Scientist: The target is a response regulatory domain-containing protein from Pentapetalae: MAAGSSSYSSMVLDEVKTPHVLAVDDSLVDRKLIERLLTKSACKVTTAENGQRALELLGLIDGQHAINNRRLQGPKVHMIITDYCMPGMTGYELLRKIKESSNLKEIPVVIMSSENVPTRIKKCLDEGAKEFMLKPLKQSDVKRLRCHMMQLGQPCNGRLCMGR

The starting antibody Fv, numbered sequentially along its heavy (H:) and light (L:) chains, is: VH: QVQLVQSGAEVKKPGASVKVSCKASGYTDAIELIHWVRQAPGQGLEWMGRIDLEDANTKYAPRLQDRVTMTRDTSTSTVYMELSSLRSEDTAVYYCARDLIEPYYYILVWGQGTTVTVSS VL: DVVMTQSPLSLPVTLGQPASISCKSSQSREQLNATVQFNWFQQRPGQSPRRLIYKVSNRDSGVPDRFSGSGSGTDFTLKISRVEAEDVGVYYCMQTVRDISTFGQGTRLEIK

Backbone model:
Amino acid sequence: MAAGSSSYSSMVLDEVKTPHVLAVDDSLVDRKLIERLLTKSACKVTTAENGQRALELLGLIDGQHAINNRRLQGPKVHMIITDYCMPGMTGYELLRKIKESSNLKEIPVVIMSSENVPTRIKKCLDEGAKEFMLKPLKQSDVKRLRCHMMQLGQPCNGRLCMGR
Amino acid sequence: QVQLVQSGAEVKKPGASVKVSCKASGYTDAIELIHWVRQAPGQGLEWMGRIDLEDANTKYAPRLQDRVTMTRDTSTSTVYMELSSLRSEDTAVYYCARDLIEPYYYILVWGQGTTVTVSS
Amino acid sequence: DVVMTQSPLSLPVTLGQPASISCKSSQSREQLNATVQFNWFQQRPGQSPRRLIYKVSNRDSGVPDRFSGSGSGTDFTLKISRVEAEDVGVYYCMQTVRDISTFGQGTRLEIK
Repeated sequence: MAAGSSSYSSMVLDEVKTPHVLAVDDSLVDRKLIERLLTKSACKVTTAENGQRALELLGLIDGQHAINNRRLQGPKVHMIITDYCMPGMTGYELLRKIKESSNLKEIPVVIMSSENVPTRIKKCLDEGAKEFMLKPLKQSDVKRLRCHMMQLGQPCNGRLCMGR
Repeated sequence: QVQLVQSGAEVKKPGASVKVSCKASGYTDAIELIHWVRQAPGQGLEWMGRIDLEDANTKYAPRLQDRVTMTRDTSTSTVYMELSSLRSEDTAVYYCARDLIEPYYYILVWGQGTTVTVSS
Repeated sequence: DVVMTQSPLSLPVTLGQPASISCKSSQSREQLNATVQFNWFQQRPGQSPRRLIYKVSNRDSGVPDRFSGSGSGTDFTLKISRVEAEDVGVYYCMQTVRDISTFGQGTRLEIK
């Protein structure tokens, strides 16, 4: 009965501040590596194995984008991390579709790649990607990613990032 | 330390099925995949498929997907490969291989192999 | 389906001399627009296979630096700068695309 007061306070604060990441990658291994690292860093992670599935989860495909699709919008997504090279729809194409949406364009999108290709980097950043990163995702990258997710219009060096 | 121990040799008749086990020992906090690879006498390696030990997600070689099934038993850390409708050309050594994936290291440990002979 | 074609299939070599094994994929990473991995394996007589090279050019733990991998597109190469007696065996390339792996047919390296 008295088990709750300290746990209660912690639980409420943690849920309010738990960021949610959509991780998109066609590789089972890479998807699981991203999920494991971010979950260990107190993020909620939803995964998608391709861009089509990511768009479905975001409510951008089909059909019923209107009010009856509210269930798909229920879980707020605070960041999208996507592989660049995916069959059918590249991470760049996914980025463009997200940035074309009035509802979702403010969600930070991070592109990951196993290759350092300057033209791809420029192309993604110009289209509004928040960052372009090389695989594998490292623990040292997580603080910067969390700052992107918690941003209220300021870079990671803002007071809101420091509030944690 | 990681080790894989496979079940013993089997002799089967055409049309039967065989189920080979692969027991993974040694605790690890890594993502684990078990691959199955076979080698017919005097022939090269043929990848058959893989199973994820965490959620049993499977992927099979297209040539075998109608006949192969991979399962796991989490309580014993054991993976099974079952091949049905056996033919004489399925005579081979069957290997399991464990892929212990860390952010910075890939480790691939192979079992000792299980000889399966299909003869009438 | 991806087909991996190795050459040569038989490679007799004099101790201390270099050896080179070629592997060609029927499909490239660019053609598939998907994540691709490329590995090399060694199988010594009477033994299970062992990985030598992963992700095209990275040597696995304990692999001597006389082994090197390279390549891009559809063409990949394993080189041994100075062949030792312990290098006898069969060498296989393997490509993984969308979690489907395909081995080459193997190259038998022998000391002549």

The structures here are models, and every effect on binding is predicted from them, not measured.

What does H:R50K do in the first trial?

Colleague: It is predicted to bind worse than the start, which remains the incumbent. This CDR-H2 arginine only grazes the target's L28, and the lysine variant cannot be placed reliably. Keeping the positive charge appears insufficient, though the contacts don't say why.

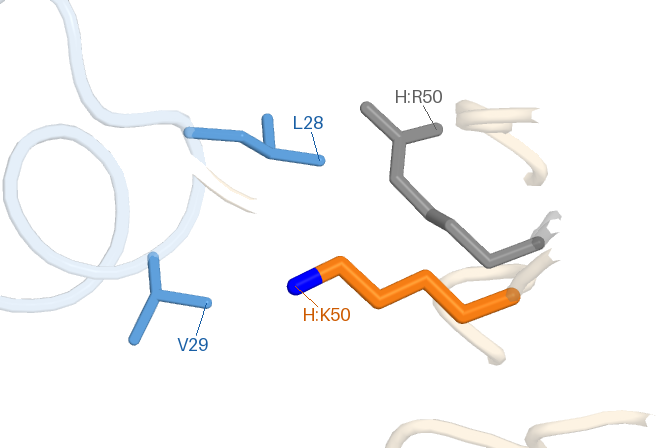
H:R50K near L28 and V29, with the old side chain gray, the new one orange and target residues blue. These views use one predicted model apiece and draw its polar contacts as dashes; a bond that most other predictions lack is treated as absent in the text.

Scientist: And H:E102D, in CDR-H3?

Colleague: That swap is predicted to be helpful and is carried forward. The side chain shortens by one carbon and keeps its charge. Both versions merely brush L33 (unprefixed residues are the target's), while H:Y104 stops packing against K138. Neither observation explains the gain.

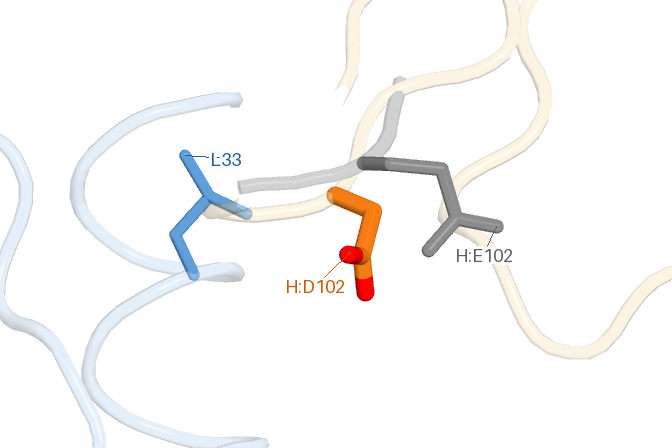
H:E102D beside target L33.

Scientist: What about L:D99I, in CDR-L3?

Colleague: It is predicted to be very harmful, so the incumbent stays. The aspartate rests against L28 and hydrogen-bonds to its backbone. An isoleucine side chain cannot make that bond, and the variant's pose is uncertain.

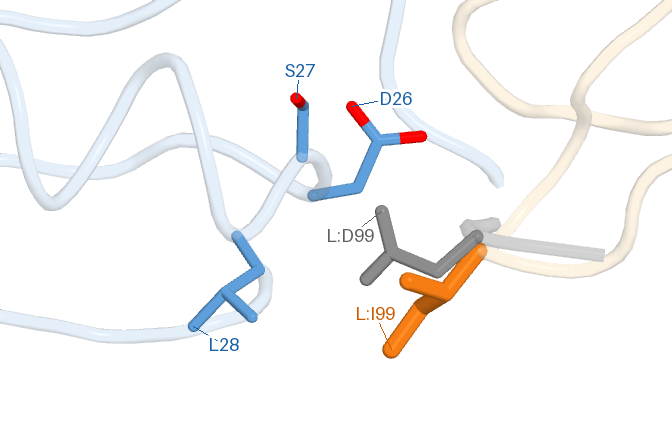
L:D99I overlaid on the earlier pose, with target D26, S27 and L28.

Scientist: How does L:D99Q compare?

Colleague: It too is predicted to bind far worse than the incumbent, with no dependable pose. Glutamine can hydrogen-bond but is longer and neutral. Together, the two swaps suggest that the L28 backbone suits a short, negatively charged acceptor.

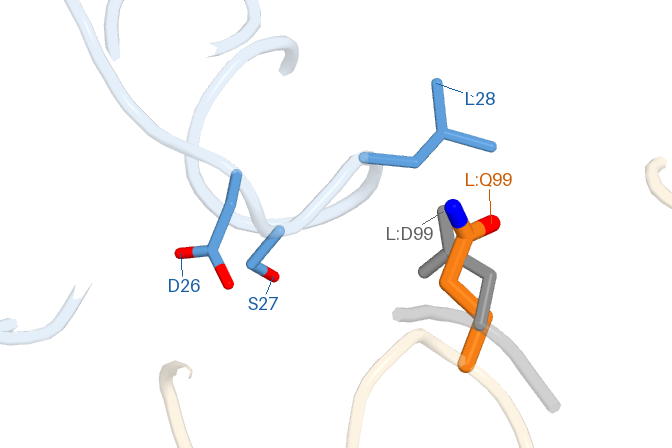
L:D99Q near target D26, S27 and L28.

Scientist: What happens with L:N33D, in CDR-L1?

Colleague: It is predicted to be harmless but no improvement, so it isn't kept. Asparagine lies against T90 and forms a backbone-to-backbone hydrogen bond with M86. Aspartate instead meets C85 and S114, bonding to the latter's backbone. It also approaches D83, where repulsion between like charges may offset the new contacts.

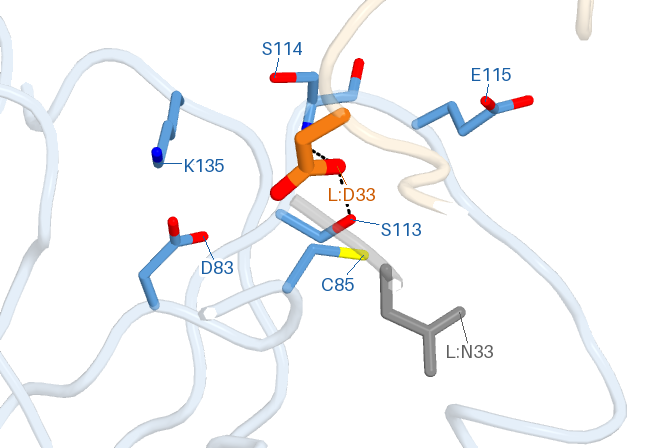
L:N33D with the old binder overlaid on the new pose, near target D83, C85 and S114.

Scientist: And H:Y106R together with L:F38Q?

Colleague: The pair is predicted to bind better and becomes the incumbent. In CDR-H3, H:Y106 skims L33, whereas arginine makes no lasting target contact. Neither residue at L:38, in CDR-L1, makes one either, and H:D29 loses its salt bridge to R36. The contacts leave the gain unexplained, and neither swap can be credited alone.

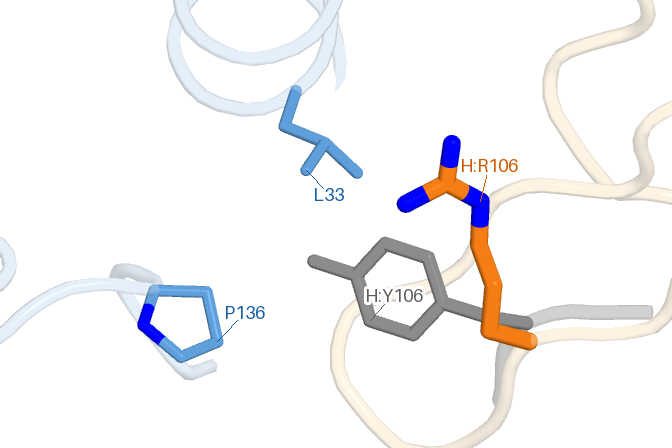
H:Y106R with target L33 and P136.

Scientist: How about H:D102L with L:D99F?

Colleague: This combination is predicted to be very harmful and is dropped. The CDR-H3 aspartate has only a glancing contact with L33, while the CDR-L3 one bonds to the L28 backbone. The variant has no trustworthy placement. Losing that bond would fit the other L:99 swaps, but the leucine may contribute.

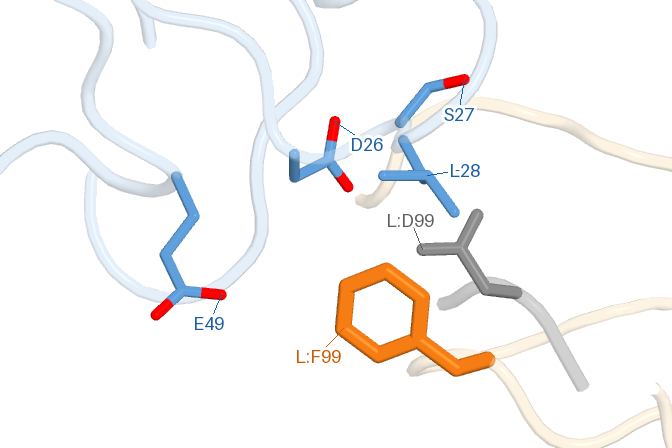
L:D99F near target D26, S27, L28 and E49.

Scientist: What comes of H:N57Y, H:D102A and L:T35L?

Colleague: That design is predicted to bind far worse, and the incumbent stands. H:57, in CDR-H2, has no stable contact before or after, and H:102 still grazes L33. In CDR-L1, however, L:T35 hydrogen-bonds to D26, D83 and the C85 backbone. Leucine, which lacks a hydroxyl, keeps none of these, and the bond from L:N33 to M86 also goes. Losing this polar network is a plausible cause, though the trial doesn't isolate it.

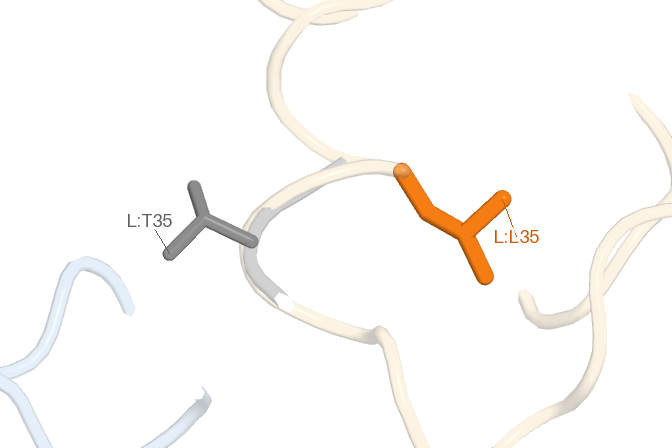
L:T35L with the old binder overlaid on the new pose.

Scientist: And H:I101Y, H:Y104K and L:A34V?

Colleague: Together they are predicted to be harmful, so none is kept. In CDR-H3, H:I101 nestles against V29 and L33, but tyrosine retains only V29. Lysine at H:104 loses faint contacts with K138 and Q139. In CDR-L1, L:A34 sits against P87, whereas valine only skims it and C85. H:L33 gains packing with V29, but L:T35 loses its backbone bond to D26, and L:K55 its salt bridge to D30. The bulkier residues may disturb the fit, though their effects can't be separated.

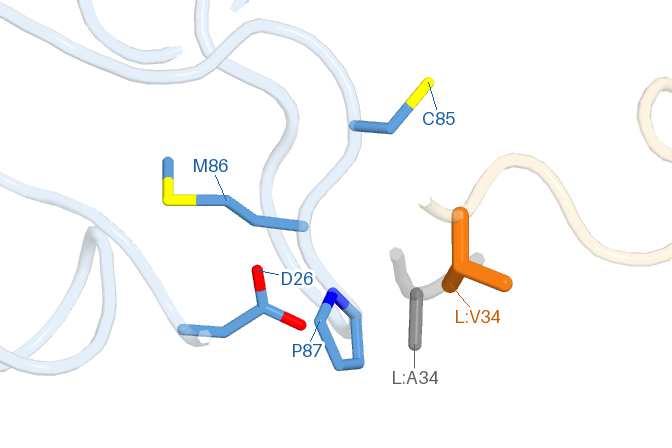
L:A34V beside target D26, C85, M86 and P87.

Scientist: What does H:D52Q do, in CDR-H2?

Colleague: It is predicted to bind worse and is set aside. Aspartate both packs against K32 and forms a salt bridge with it. Neutral glutamine preserves only the packing, and H:E54 loses its own bridge to K32. Charge pairing therefore seems to matter here.

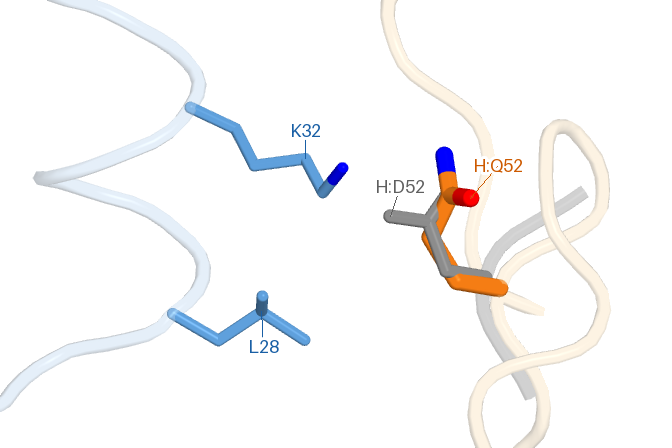
H:D52Q with target L28 and K32.

Scientist: What about H:D52W, H:D55Y and L:T35L?

Colleague: The trio is predicted to be very harmful, leaving the incumbent unchanged. Large aromatics replace two CDR-H2 acids, H:D52 bridging to K32 and H:D55 just reaching it. Leucine removes the hydroxyl facing D26 and D83. Two polar anchors probably suffer at once, but the pose is too uncertain to describe new contacts.

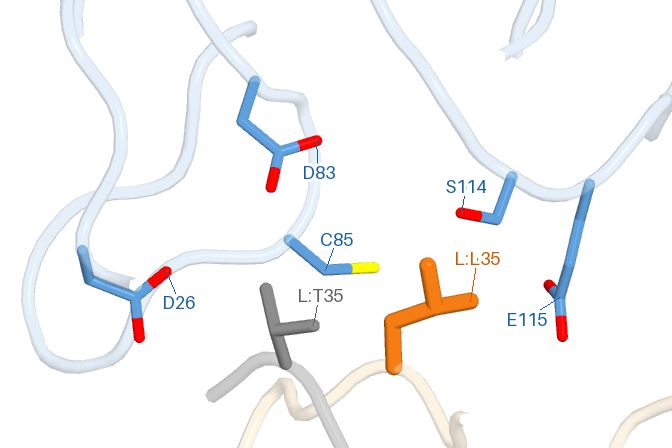
L:T35L near target D26, D83 and C85.

Scientist: How do H:Y104D, L:N33Q and L:Q38R fare?

Colleague: They are predicted to be helpful, and all three enter the incumbent. H:104, in CDR-H3, gives up its light touch on K138 and Q139. In CDR-L1, L:33 trades its backbone bond with M86 for marginal contacts with M86, P87 and T90, while L:38 still has no persistent partner. These changes don't account for the gain or single out a swap.

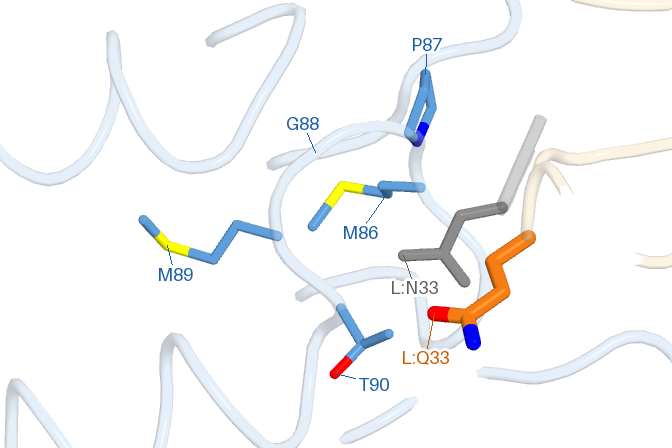
L:N33Q beside target M86, P87 and T90.

Scientist: And H:E54S, in CDR-H2?

Colleague: It is predicted to be harmless, with no gain, so glutamate stays. A salt bridge to K32 becomes a hydrogen bond. A neutral polar partner may suffice here, perhaps because H:D52 still supplies a negative charge.

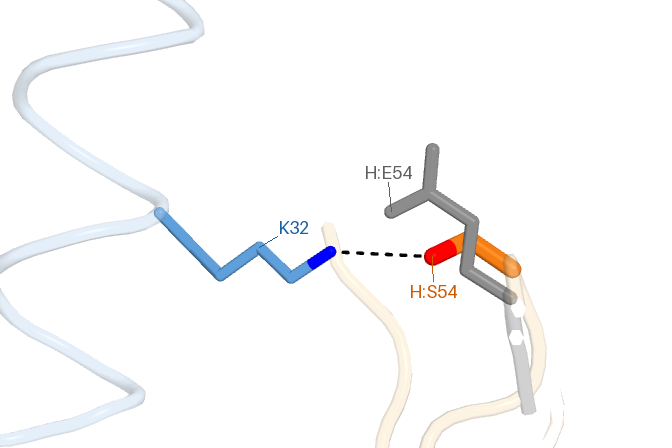
H:E54S beside target K32.

Scientist: What about L:Q37H, in CDR-L1?

Colleague: This variant is predicted to bind better and takes over as the incumbent. Glutamine hydrogen-bonds to S27, whereas histidine bonds to D30, and H:P103 gains packing against R36. A ring NH donating to a carboxylate may make the more favorable pairing.

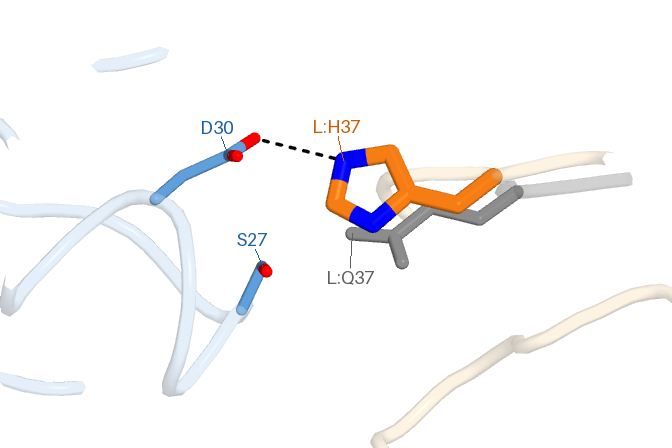
L:Q37H with target S27 and D30.

Scientist: And L:R98L, in CDR-L3?

Colleague: The swap is predicted to be harmless, but it doesn't displace the incumbent. Both side chains lean on P87, suggesting that this contact needs nonpolar surface more than charge. Elsewhere, L:Q33 gains a backbone bond with M86, while H:P103 loses its packing against R36 and L:R29 its salt bridge to E115.

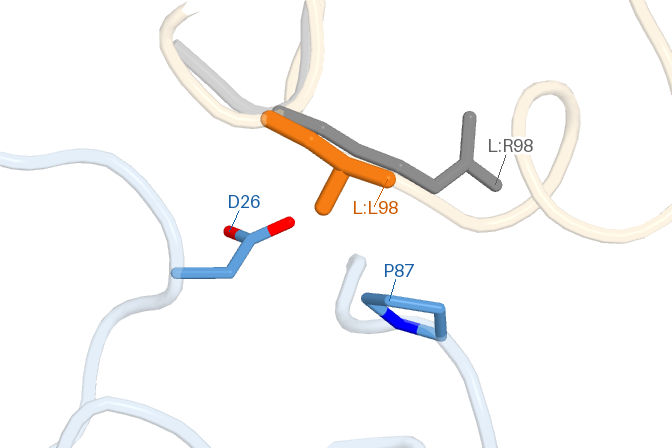
L:R98L near target D26 and P87.

Scientist: Which design is best overall?

Colleague: The one carrying H:E102D, H:Y104D, H:Y106R, L:N33Q, L:Q37H and L:F38R, the last by way of glutamine. It is predicted to bind far better than the start, with a confidently modelled interface: VH: QVQLVQSGAEVKKPGASVKVSCKASGYTDAIELIHWVRQAPGQGLEWMGRIDLEDANTKYAPRLQDRVTMTRDTSTSTVYMELSSLRSEDTAVYYCARDLIDPDYRILVWGQGTTVTVSS VL: DVVMTQSPLSLPVTLGQPASISCKSSQSREQLQATVHRNWFQQRPGQSPRRLIYKVSNRDSGVPDRFSGSGSGTDFTLKISRVEAEDVGVYYCMQTVRDISTFGQGTRLEIK

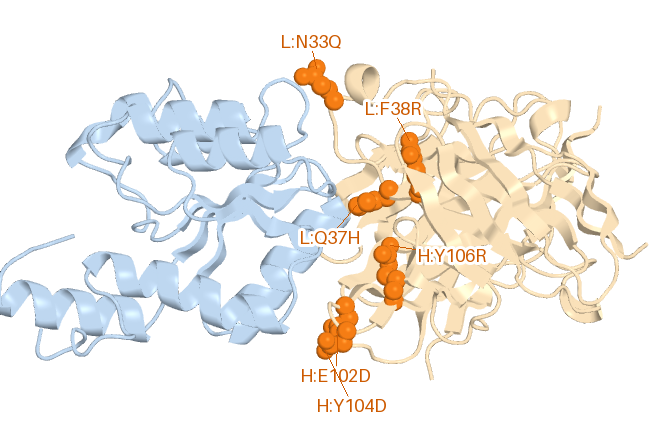
The final complex, with the target pale blue, the binder pale orange and side chains that differ from the start as orange spheres.

Scientist: So what does this target want from a binder?

Colleague: The predictions favor three polar anchors: aspartate at L:99 for the L28 backbone, aspartate at H:52 for K32, and threonine at L:35 for D26, D83 and C85, though the threonine is only replaced in combinations. They also favor histidine at L:37, which joins L:K55 at D30.

In the models, compact nonpolar residues supply much of the packing, with H:I31, H:I101 and H:P103 around the target's helical L33, and L:A34 against P87. H:54 tolerates serine and L:98 leucine. Aspartate is preferred to glutamate at H:102, and the other retained swaps help as groups, without clear contact explanations.

The predictions argue against replacing L:D99, neutralizing H:D52 or putting lysine at H:50. Less certainly, they disfavor leucine at L:35 and extra bulk at H:101 and L:34.